The target is a flavin reductase from Micromonospora, or possibly one domain of it.

Target sequence: MIARPRPHLPMRPAWLCRNCAAPWPCGPAQLALAAEFYGHSIALAFYLAASMQEAIDDAYGLGLCPDLPALHARFLGWLSLARRSHR

Starting antibody Fv, numbered sequentially along each chain: VH: EVQLVESGGGLVKPGGSLKLSCAASGFTFSSYAMSWVRQTPEKRLEWVATITSDGSKKYYPDSVKGRFTISRDNAKNSLYLQMSSLRSEDTAMYYCARITKLLGFIELMDYWGQGTSVTVSS VL: EIVLTQSPALMAASPGEKVTITCSVSLSSRHSLLFWYQQKSETSPKPWIYGAFILFSGVPVRFSGSGSGTSYSLTISSMEAEDAATYYCQQLSKGRRTFGGGTKLEIK

Co-folded model of the target and the binder:
């Protein structure tokens, strides 16, 4: 069996992808999550909301004031597009 | 186009006071946090103050706390730095800088003005 | 007290040479971000790299950033005359912004 490459996971506290350095969730992470959570869109939404809360906590740990609408769009905004891509 | 223009610098004696201004244009000033950063004659950069977009919170390093006050007037698109009890080590070029939030929380000073010079000399 | 030490303080490079500038942070912090600024003579600093390795808009791809913890680097894969400038690293931690002493890069 071929060893799988490392998943596209966030590197904290910057929340950049460990694999491709893009802002997480990067494109490949979104595709992987959409596939992993196929048929379970509510569970995916909770997972991403929890991830967003961790990013908010990291922003406060840095002494910053996070932009909540922008984080919401980044972590959750792509979910409506993923739904439109299904059959 | 984003522009930041500082003014109000000059020569002042130790213990004196000076008020710097920064005129902003080309963006919605009230949506952005702002900072003052100074550059000493030795070319060292030092953060001086930060103010939130609505002016509700202000932050300073210990070196200027109690002597400097950052303020803003969003109706006039203007940022200010009131300096008092000035010392020779406050001699520097003072820049105002706009803070943008990238990726929802990463604060970056993306646009800087040209600076205004302050000399504190006996 | 966090101190950023840049090395070297001054260097020169010929066109086409690879250039590496380092920034050492005196204490490791789990909650910190690193930035690089470029400043040319008689101008204000410009953002260059954020998040240790993301190029700011308009920065040539010959630049890259790397590092973590207490050691960070800015690299120019092939020096060009327009790259002659002073480069500053800056750390953000606990709402405080601390700059390195700068590295002046000259063209030979």
């Amino acid at each position: 069996m071929i060893a799988r490459p490392r998943p596209h996971l966030p590197m904290r506290p910057a929340w950049l992808c460990r694999n491709c350095a893009a802002p997480w969730p990067c494109g490949p992470a979104q595709l992987a999550l959409a596939a992993e959570f196929y048929g379970h869109s509510i569970a995916l939404a909770f997972y991403l909301a929890a991830s967003m809360q961790e990013a908010i906590d990291d922003a406060y740990g840095l002494g910053l004031c996070p932009d909540l609408p922008a984080l919401h769009a980044r972590f959750l905004g792509w979910l409506s597009l993923a739904r439109r891509s299904h059959r | 186009e984003v522009q930041l223009v500082e003014s109000g610098g000059g020569l002042v004696k130790p213990g004196g006071s000076l008020k710097l201004s920064c005129a902003a244009s080309g963006f919605t000033f009230s949506s952005y946090a702002m900072s003052w950063v100074r550059q000493t004659p030795e070319k060292r950069l030092e953060w001086v103050a930060t103010i939130t977009s609505d002016g509700s919170k202000k932050y300073y390093p210990d070196s200027v706390k109690g002597r400097f006050t950052i303020s803003r007037d969003n109706a006039k698109n203007s940022l200010y730095l009131q300096m008092s009890s000035l010392r020779s080590e406050d001699t520097a070029m003072y820049y105002c800088a706009r803070i943008t939030k990238l990726l929802g929380f990463i604060e970056l000073m993306d646009y800087w003005g040209q600076g205004t010079s302050v000399t504190v000399s006996s | 007290e966090i101190v950023l030490t840049q090395s070297p303080a001054l260097m020169a490079a010929s066109p086409g040479e690879k250039v590496t500038i380092t920034c050492s942070v005196s204490l490791s912090s789990r909650h910190s971000l690193l930035f690089w600024y470029q400043q040319k003579s008689e101008t204000s600093p410009k953002p260059w790299i954020y998040g240790a390795f993301i190029l700011f808009s308009g920065v040539p791809v010959r630049f890259s950033g790397s590092g973590s913890g207490t050691s960070y680097s800015l690299t120019i894969s092939s020096m060009e005359a327009e790259d002659a400038a002073t480069y500053y690293c800056q750390q953000l931690s606990k709402g405080r912004r601390t700059f390195g002493g700068g590295t002046k890069l000259e063209i030979k």

Every structure and binding effect described here was computed, not measured.

## Light G95L

The light G95L variant, modelled in complex with the target, appeared to be a weaker binder than the starting design. In CDR-L3, G95 had formed a main-chain hydrogen bond with target L62. With leucine there, the model could not place the residue reliably. The loop may have needed glycine's flexibility or small size to approach the target backbone.

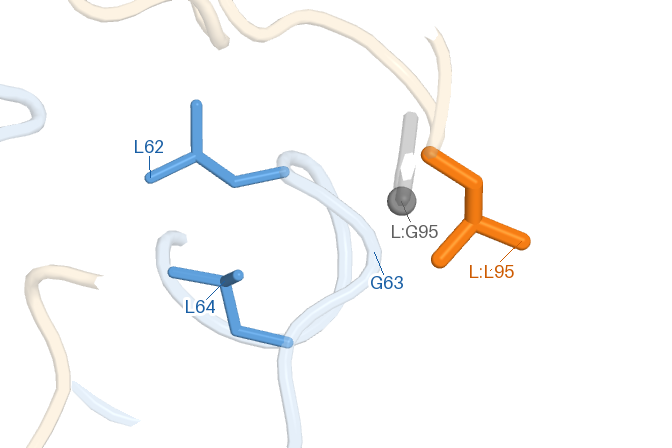
Light G95L near target L62, G63 and L64, with the old side chain in gray, the new one in orange and target residues in blue. The close-ups each come from a single predicted structure, whose polar contacts are dashed; the text goes by what most predictions agree on, which may be fewer bonds.

## Light K94L

Light K94L left the antibody with a lower predicted affinity. Like its CDR-L3 neighbor, K94 had bonded backbone to backbone with target L62, and its replacement had no dependable modelled position. Leucine can form the same bond in principle, so the contacts did not explain the loss. The starting design remained the running best.

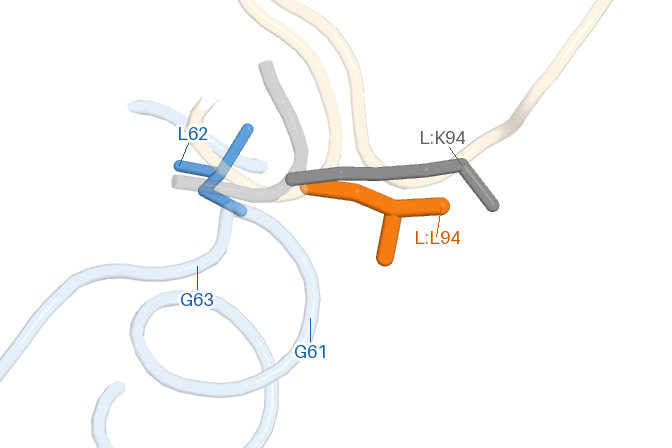
Light K94L beside target G61, L62 and G63.

## Heavy G104D/light R96T

Together, heavy G104D/light R96T made the antibody stickier toward the target in the prediction. In CDR-H3, D104 kept the glycine's main-chain hydrogen bond with target D67, while its side chain settled against A70 and L71 and formed a salt bridge with R74. Light position 96, in CDR-L3, had no consistent target contact as either arginine or threonine.

Pairing a carboxylate with the target's arginine was a plausible source of the gain, but neither substitution was tested alone. Both were carried forward.

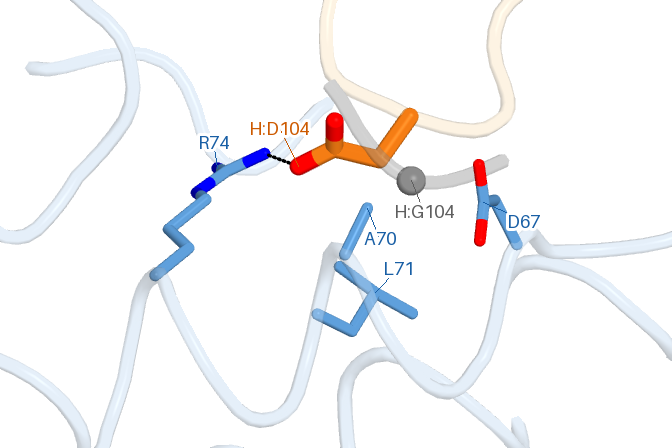
Heavy G104D with target D67, A70, L71 and R74.

## Heavy F105I/light L33I

The heavy F105I/light L33I variant was expected to bind less tightly than the running best. Heavy F105, in CDR-H3, had lain among target A14, W15, A59, P66 and L71, whereas isoleucine reached only W15 and L71. In CDR-L1, light I33 retained the leucine's contacts with target A14 and L62 but lost P13. Both substitutions thinned the nonpolar packing, and either could have been responsible.

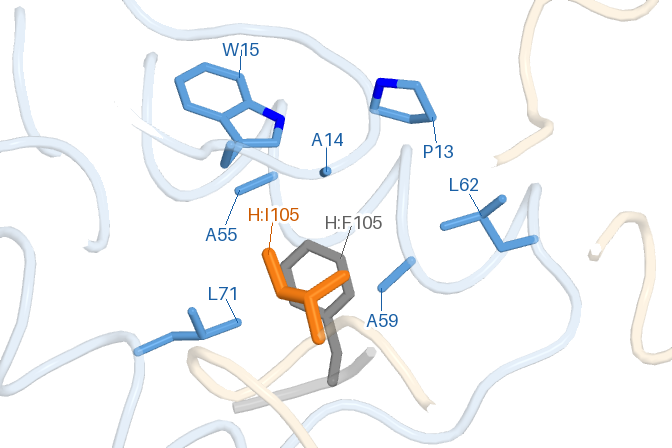
Heavy F105I with target P13, A14, W15, A55, A59, L62 and L71.

## Heavy L103F

Incorporating heavy L103F raised the predicted affinity, and this variant became the running best. At this CDR-H3 position, phenylalanine touched target L16 and P23 just as leucine had, and its backbone still hydrogen-bonded to R74. Elsewhere, heavy F105 gained contact with target R74, and light K94 formed a main-chain bond with target G61. The benefit may therefore have come from a small resettling of the interface.

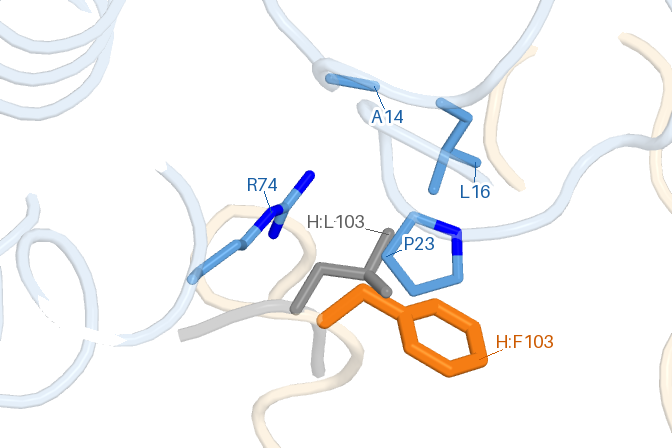
Heavy L103F with target A14, L16, P23 and R74.

## Heavy F103A

In the modelled complex, heavy F103A appeared to give a stronger binder, and alanine was carried forward. It gave up target L16 but kept P23 and the backbone bond to R74. Heavy D104 regained its main-chain bond with target D67 and its contact with A70. Heavy F105 picked up target L62 while leaving A55 and R74, and light K94 lost its bond to G61.

Since both a larger and a smaller residue had surpassed leucine, size alone could not explain this position. Its influence on the seating of neighboring residues seemed more likely to matter.

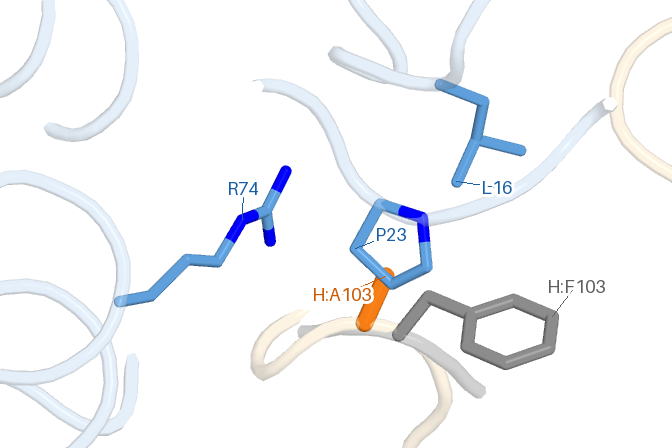
Heavy F103A with target L16, P23 and R74.

## Heavy D104G/light G95R

Heavy D104G/light G95R left the antibody a far weaker binder by prediction. Heavy position 104 lost its bond to target D67, its packing against A70 and L71 and its salt bridge with R74, and now only grazed A14, W15 and L16. Light R95 kept the main-chain bond to target L62 and added packing and a hydrogen bond to the backbone of G63. Heavy F105 shifted from target P66 to L64, which light L92 no longer touched.

The rearrangement was consistent with D104 anchoring CDR-H3, although the bulky arginine could also have disturbed the fit.

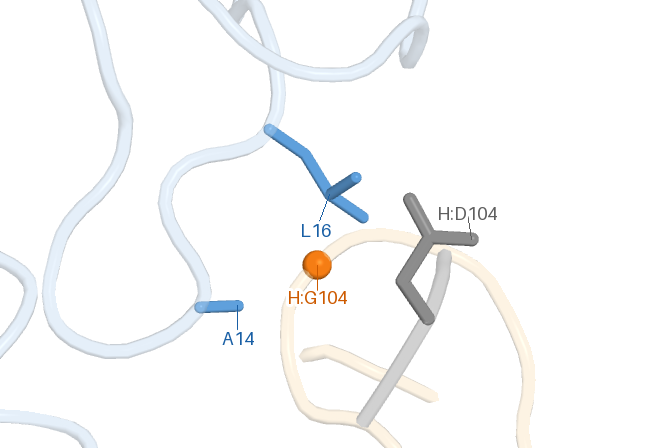
Heavy D104G near target A14 and L16, with the old binder laid onto the new pose.

## Light H31Y

Light H31Y made the modelled antibody about as sticky as before, so histidine stayed. In CDR-L1, H31 had rested against target D58 and G61 and hydrogen-bonded to D58. Tyrosine lost the bond but kept the packing and extended it to L62. The larger ring may have compensated for the missing bond, or the bond may have contributed little.

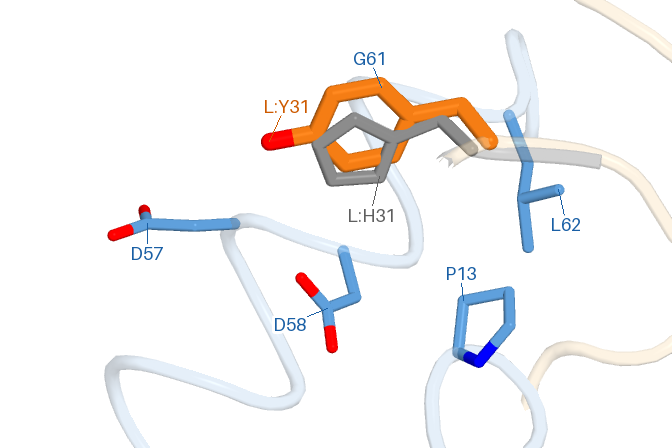
Light H31Y with target P13, D57, D58, G61 and L62.

## Heavy I106P

The heavy I106P variant was expected to bind far less tightly than the running best. I106, in CDR-H3, had covered target A14 and L16, while proline met L64 instead. Along the same loop, heavy K101 lost its hydrogen bond to the backbone of target C65, A103 left P23, and D104 lost its bond to D67. Proline restricts backbone geometry and lacks an amide hydrogen, so it probably reshaped the loop.

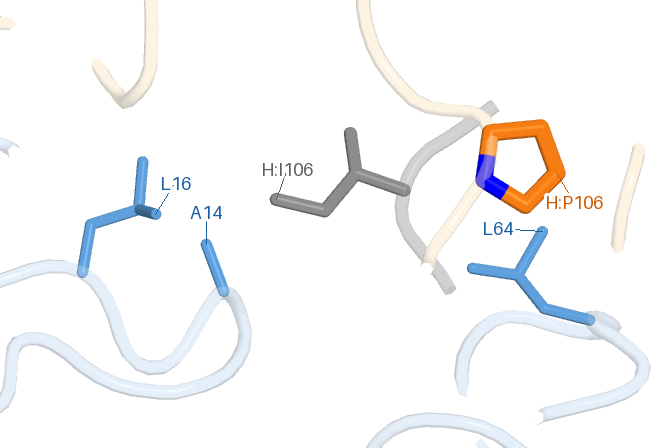
Heavy I106P with target A14, L16 and L64.

## Heavy I106R/light H31L

Incorporating heavy I106R/light H31L sharply reduced the predicted affinity. Heavy I106 had lain against target A14 and L16, and light H31 against D58 and G61, but neither replacement could be positioned with confidence. Arginine brought a charge to a nonpolar patch, and leucine offered neither a ring nor a hydrogen-bonding partner for D58. Their separate effects remained unknown.

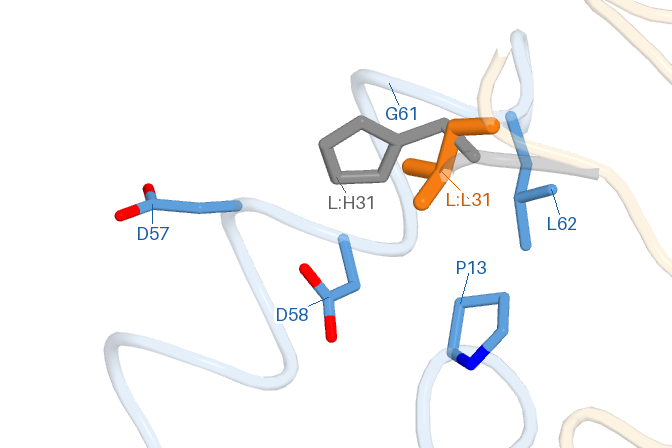
Light H31L with target P13, D57, D58, G61 and L62.

## Light L33V

Modelled with the target, the light L33V variant appeared to be a much weaker binder. Leucine had spanned target P13, A14 and L62, bridging a loop and a helix, whereas the shorter valine touched only L62. Isoleucine had also lost P13 here, which suggested that leucine's reach suited this gap better than a side chain branching close to the backbone.

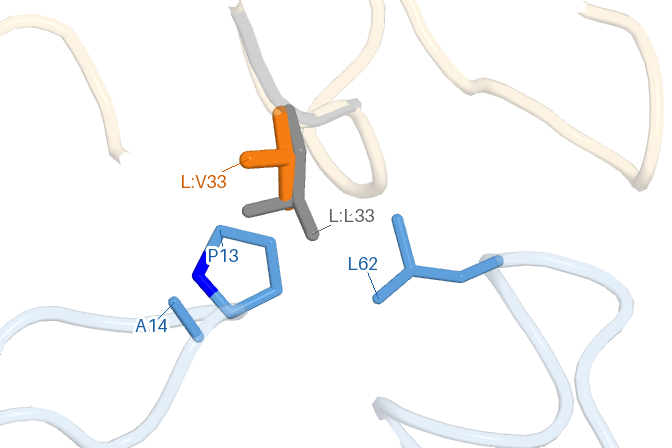
Light L33V with target P13, A14 and L62.

## Light H31D

Light H31D left the antibody with far lower predicted affinity. Aspartate still touched target G61, but it replaced the hydrogen bond to D58 with a close approach of negative charges. Heavy K101 lost its bond to target C65, and heavy D104 lost D67 and A70, although heavy F105 gained A55 and light K94 bonded to G61. Tyrosine had been tolerated without the D58 bond, so repulsion was the likelier cause, apparently unsettling CDR-H3 as well.

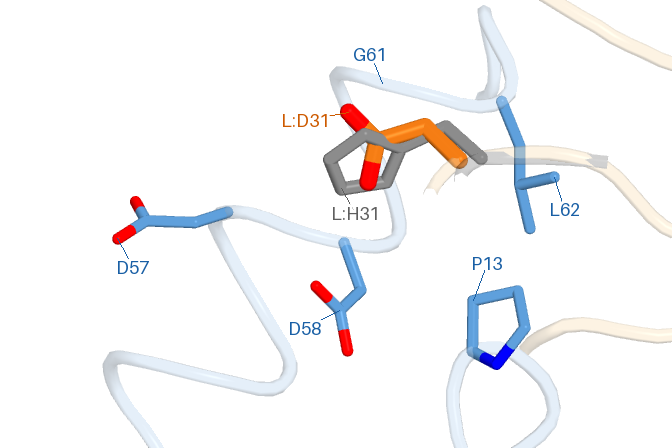
Light H31D with target P13, D57, D58, G61 and L62.

## Light F53Y

With light F53Y, the antibody was predicted to be about as sticky as the running best, and phenylalanine was retained. In CDR-L2, F53 had touched target M11 and R18, while tyrosine kept only M11. The added hydroxyl found no hydrogen-bonding partner on the target, and the ring's contact with R18 seemed dispensable.

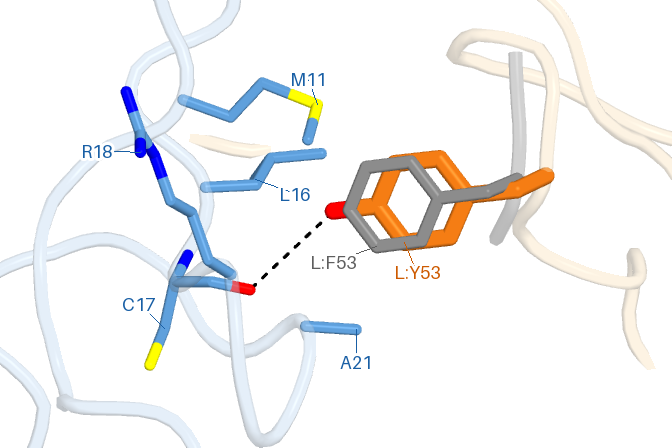
Light F53Y with target M11, L16, C17, R18 and A21.

## Heavy F105I

The heavy F105I variant was expected to bind more weakly than the running best. Isoleucine held on to target W15, A59 and L71 but lost A14, L62 and P66. Tested this time without light L33I, the substitution was unfavorable by itself, probably because a smaller aliphatic side chain could not fill the space occupied by the ring.

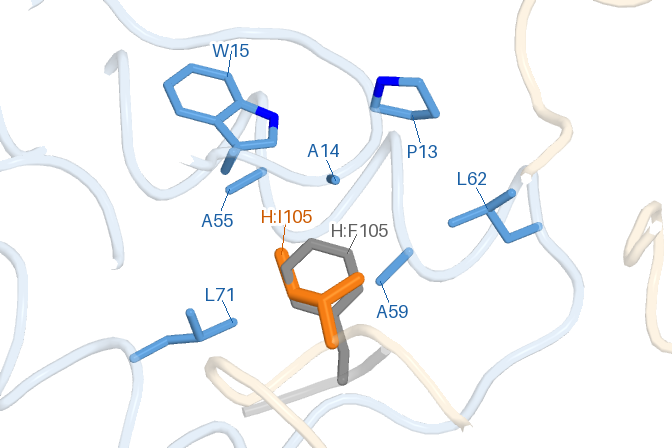
Heavy F105I among target P13, A14, W15, A55, A59, L62 and L71.

## Light I54A

Incorporating light I54A increased the predicted affinity, and the substitution was kept. In CDR-L2, isoleucine had rested against target L16 and A21, which alanine merely brushed. The neighboring light F53, however, gained contact with target C17. Removing bulk may have let that ring sit closer to the target loop.

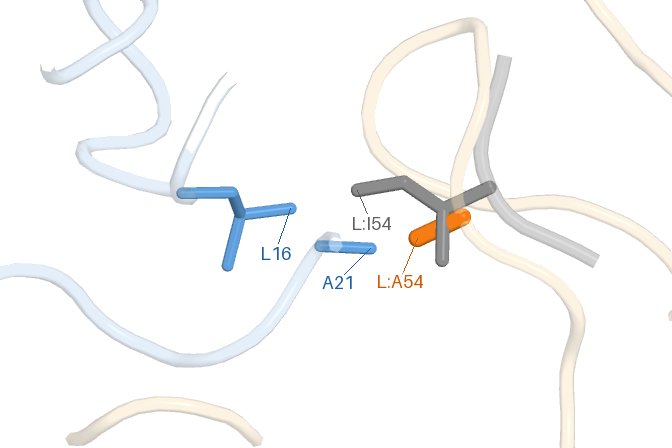
Light I54A with target L16 and A21.

## What the predictions favor

The best design overall carried heavy L103A/G104D and light I54A/R96T. It was predicted to bind far better than the starting design, with a confidently modelled interface.

Final sequences: VH: EVQLVESGGGLVKPGGSLKLSCAASGFTFSSYAMSWVRQTPEKRLEWVATITSDGSKKYYPDSVKGRFTISRDNAKNSLYLQMSSLRSEDTAMYYCARITKLADFIELMDYWGQGTSVTVSS VL: EIVLTQSPALMAASPGEKVTITCSVSLSSRHSLLFWYQQKSETSPKPWIYGAFALFSGVPVRFSGSGSGTSYSLTISSMEAEDAATYYCQQLSKGTRTFGGGTKLEIK

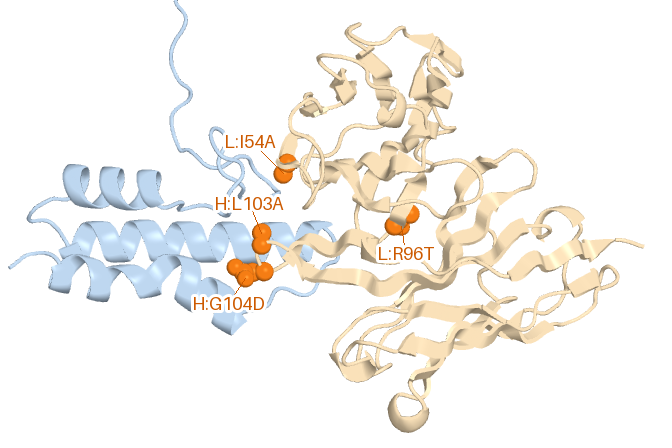
The final complex, with the target in pale blue, the binder in pale orange and side chains that differ from the start as orange spheres.

The predictions favored a nonpolar core spanning the target's early loop and its helices. Heavy 105 did best with phenylalanine, set among target A14, W15, A59, L62 and P66. Heavy 106 was suited by isoleucine against A14 and L16, and light 33 by leucine across P13, A14 and L62.

Around that core, the models favored aspartate at heavy 104 facing target R74, though its effect was never isolated. Either histidine or tyrosine served at light 31 beside D58, and either phenylalanine or tyrosine at light 53 beside M11. Alanine was the best residue tried at heavy 103 and light 54, possibly because it let neighbors settle. Hydrogen bonds tied heavy K101 and D104 to the backbone of target C65 and D67, and light K94 and G95 to that of L62.

The predictions argued against proline at heavy 106, negative charge at light 31, less extended side chains at heavy 105 or light 33, and leucine at light 94 or 95. Light R30 remained close to the like-charged target R12, and whether relieving that would help went untested.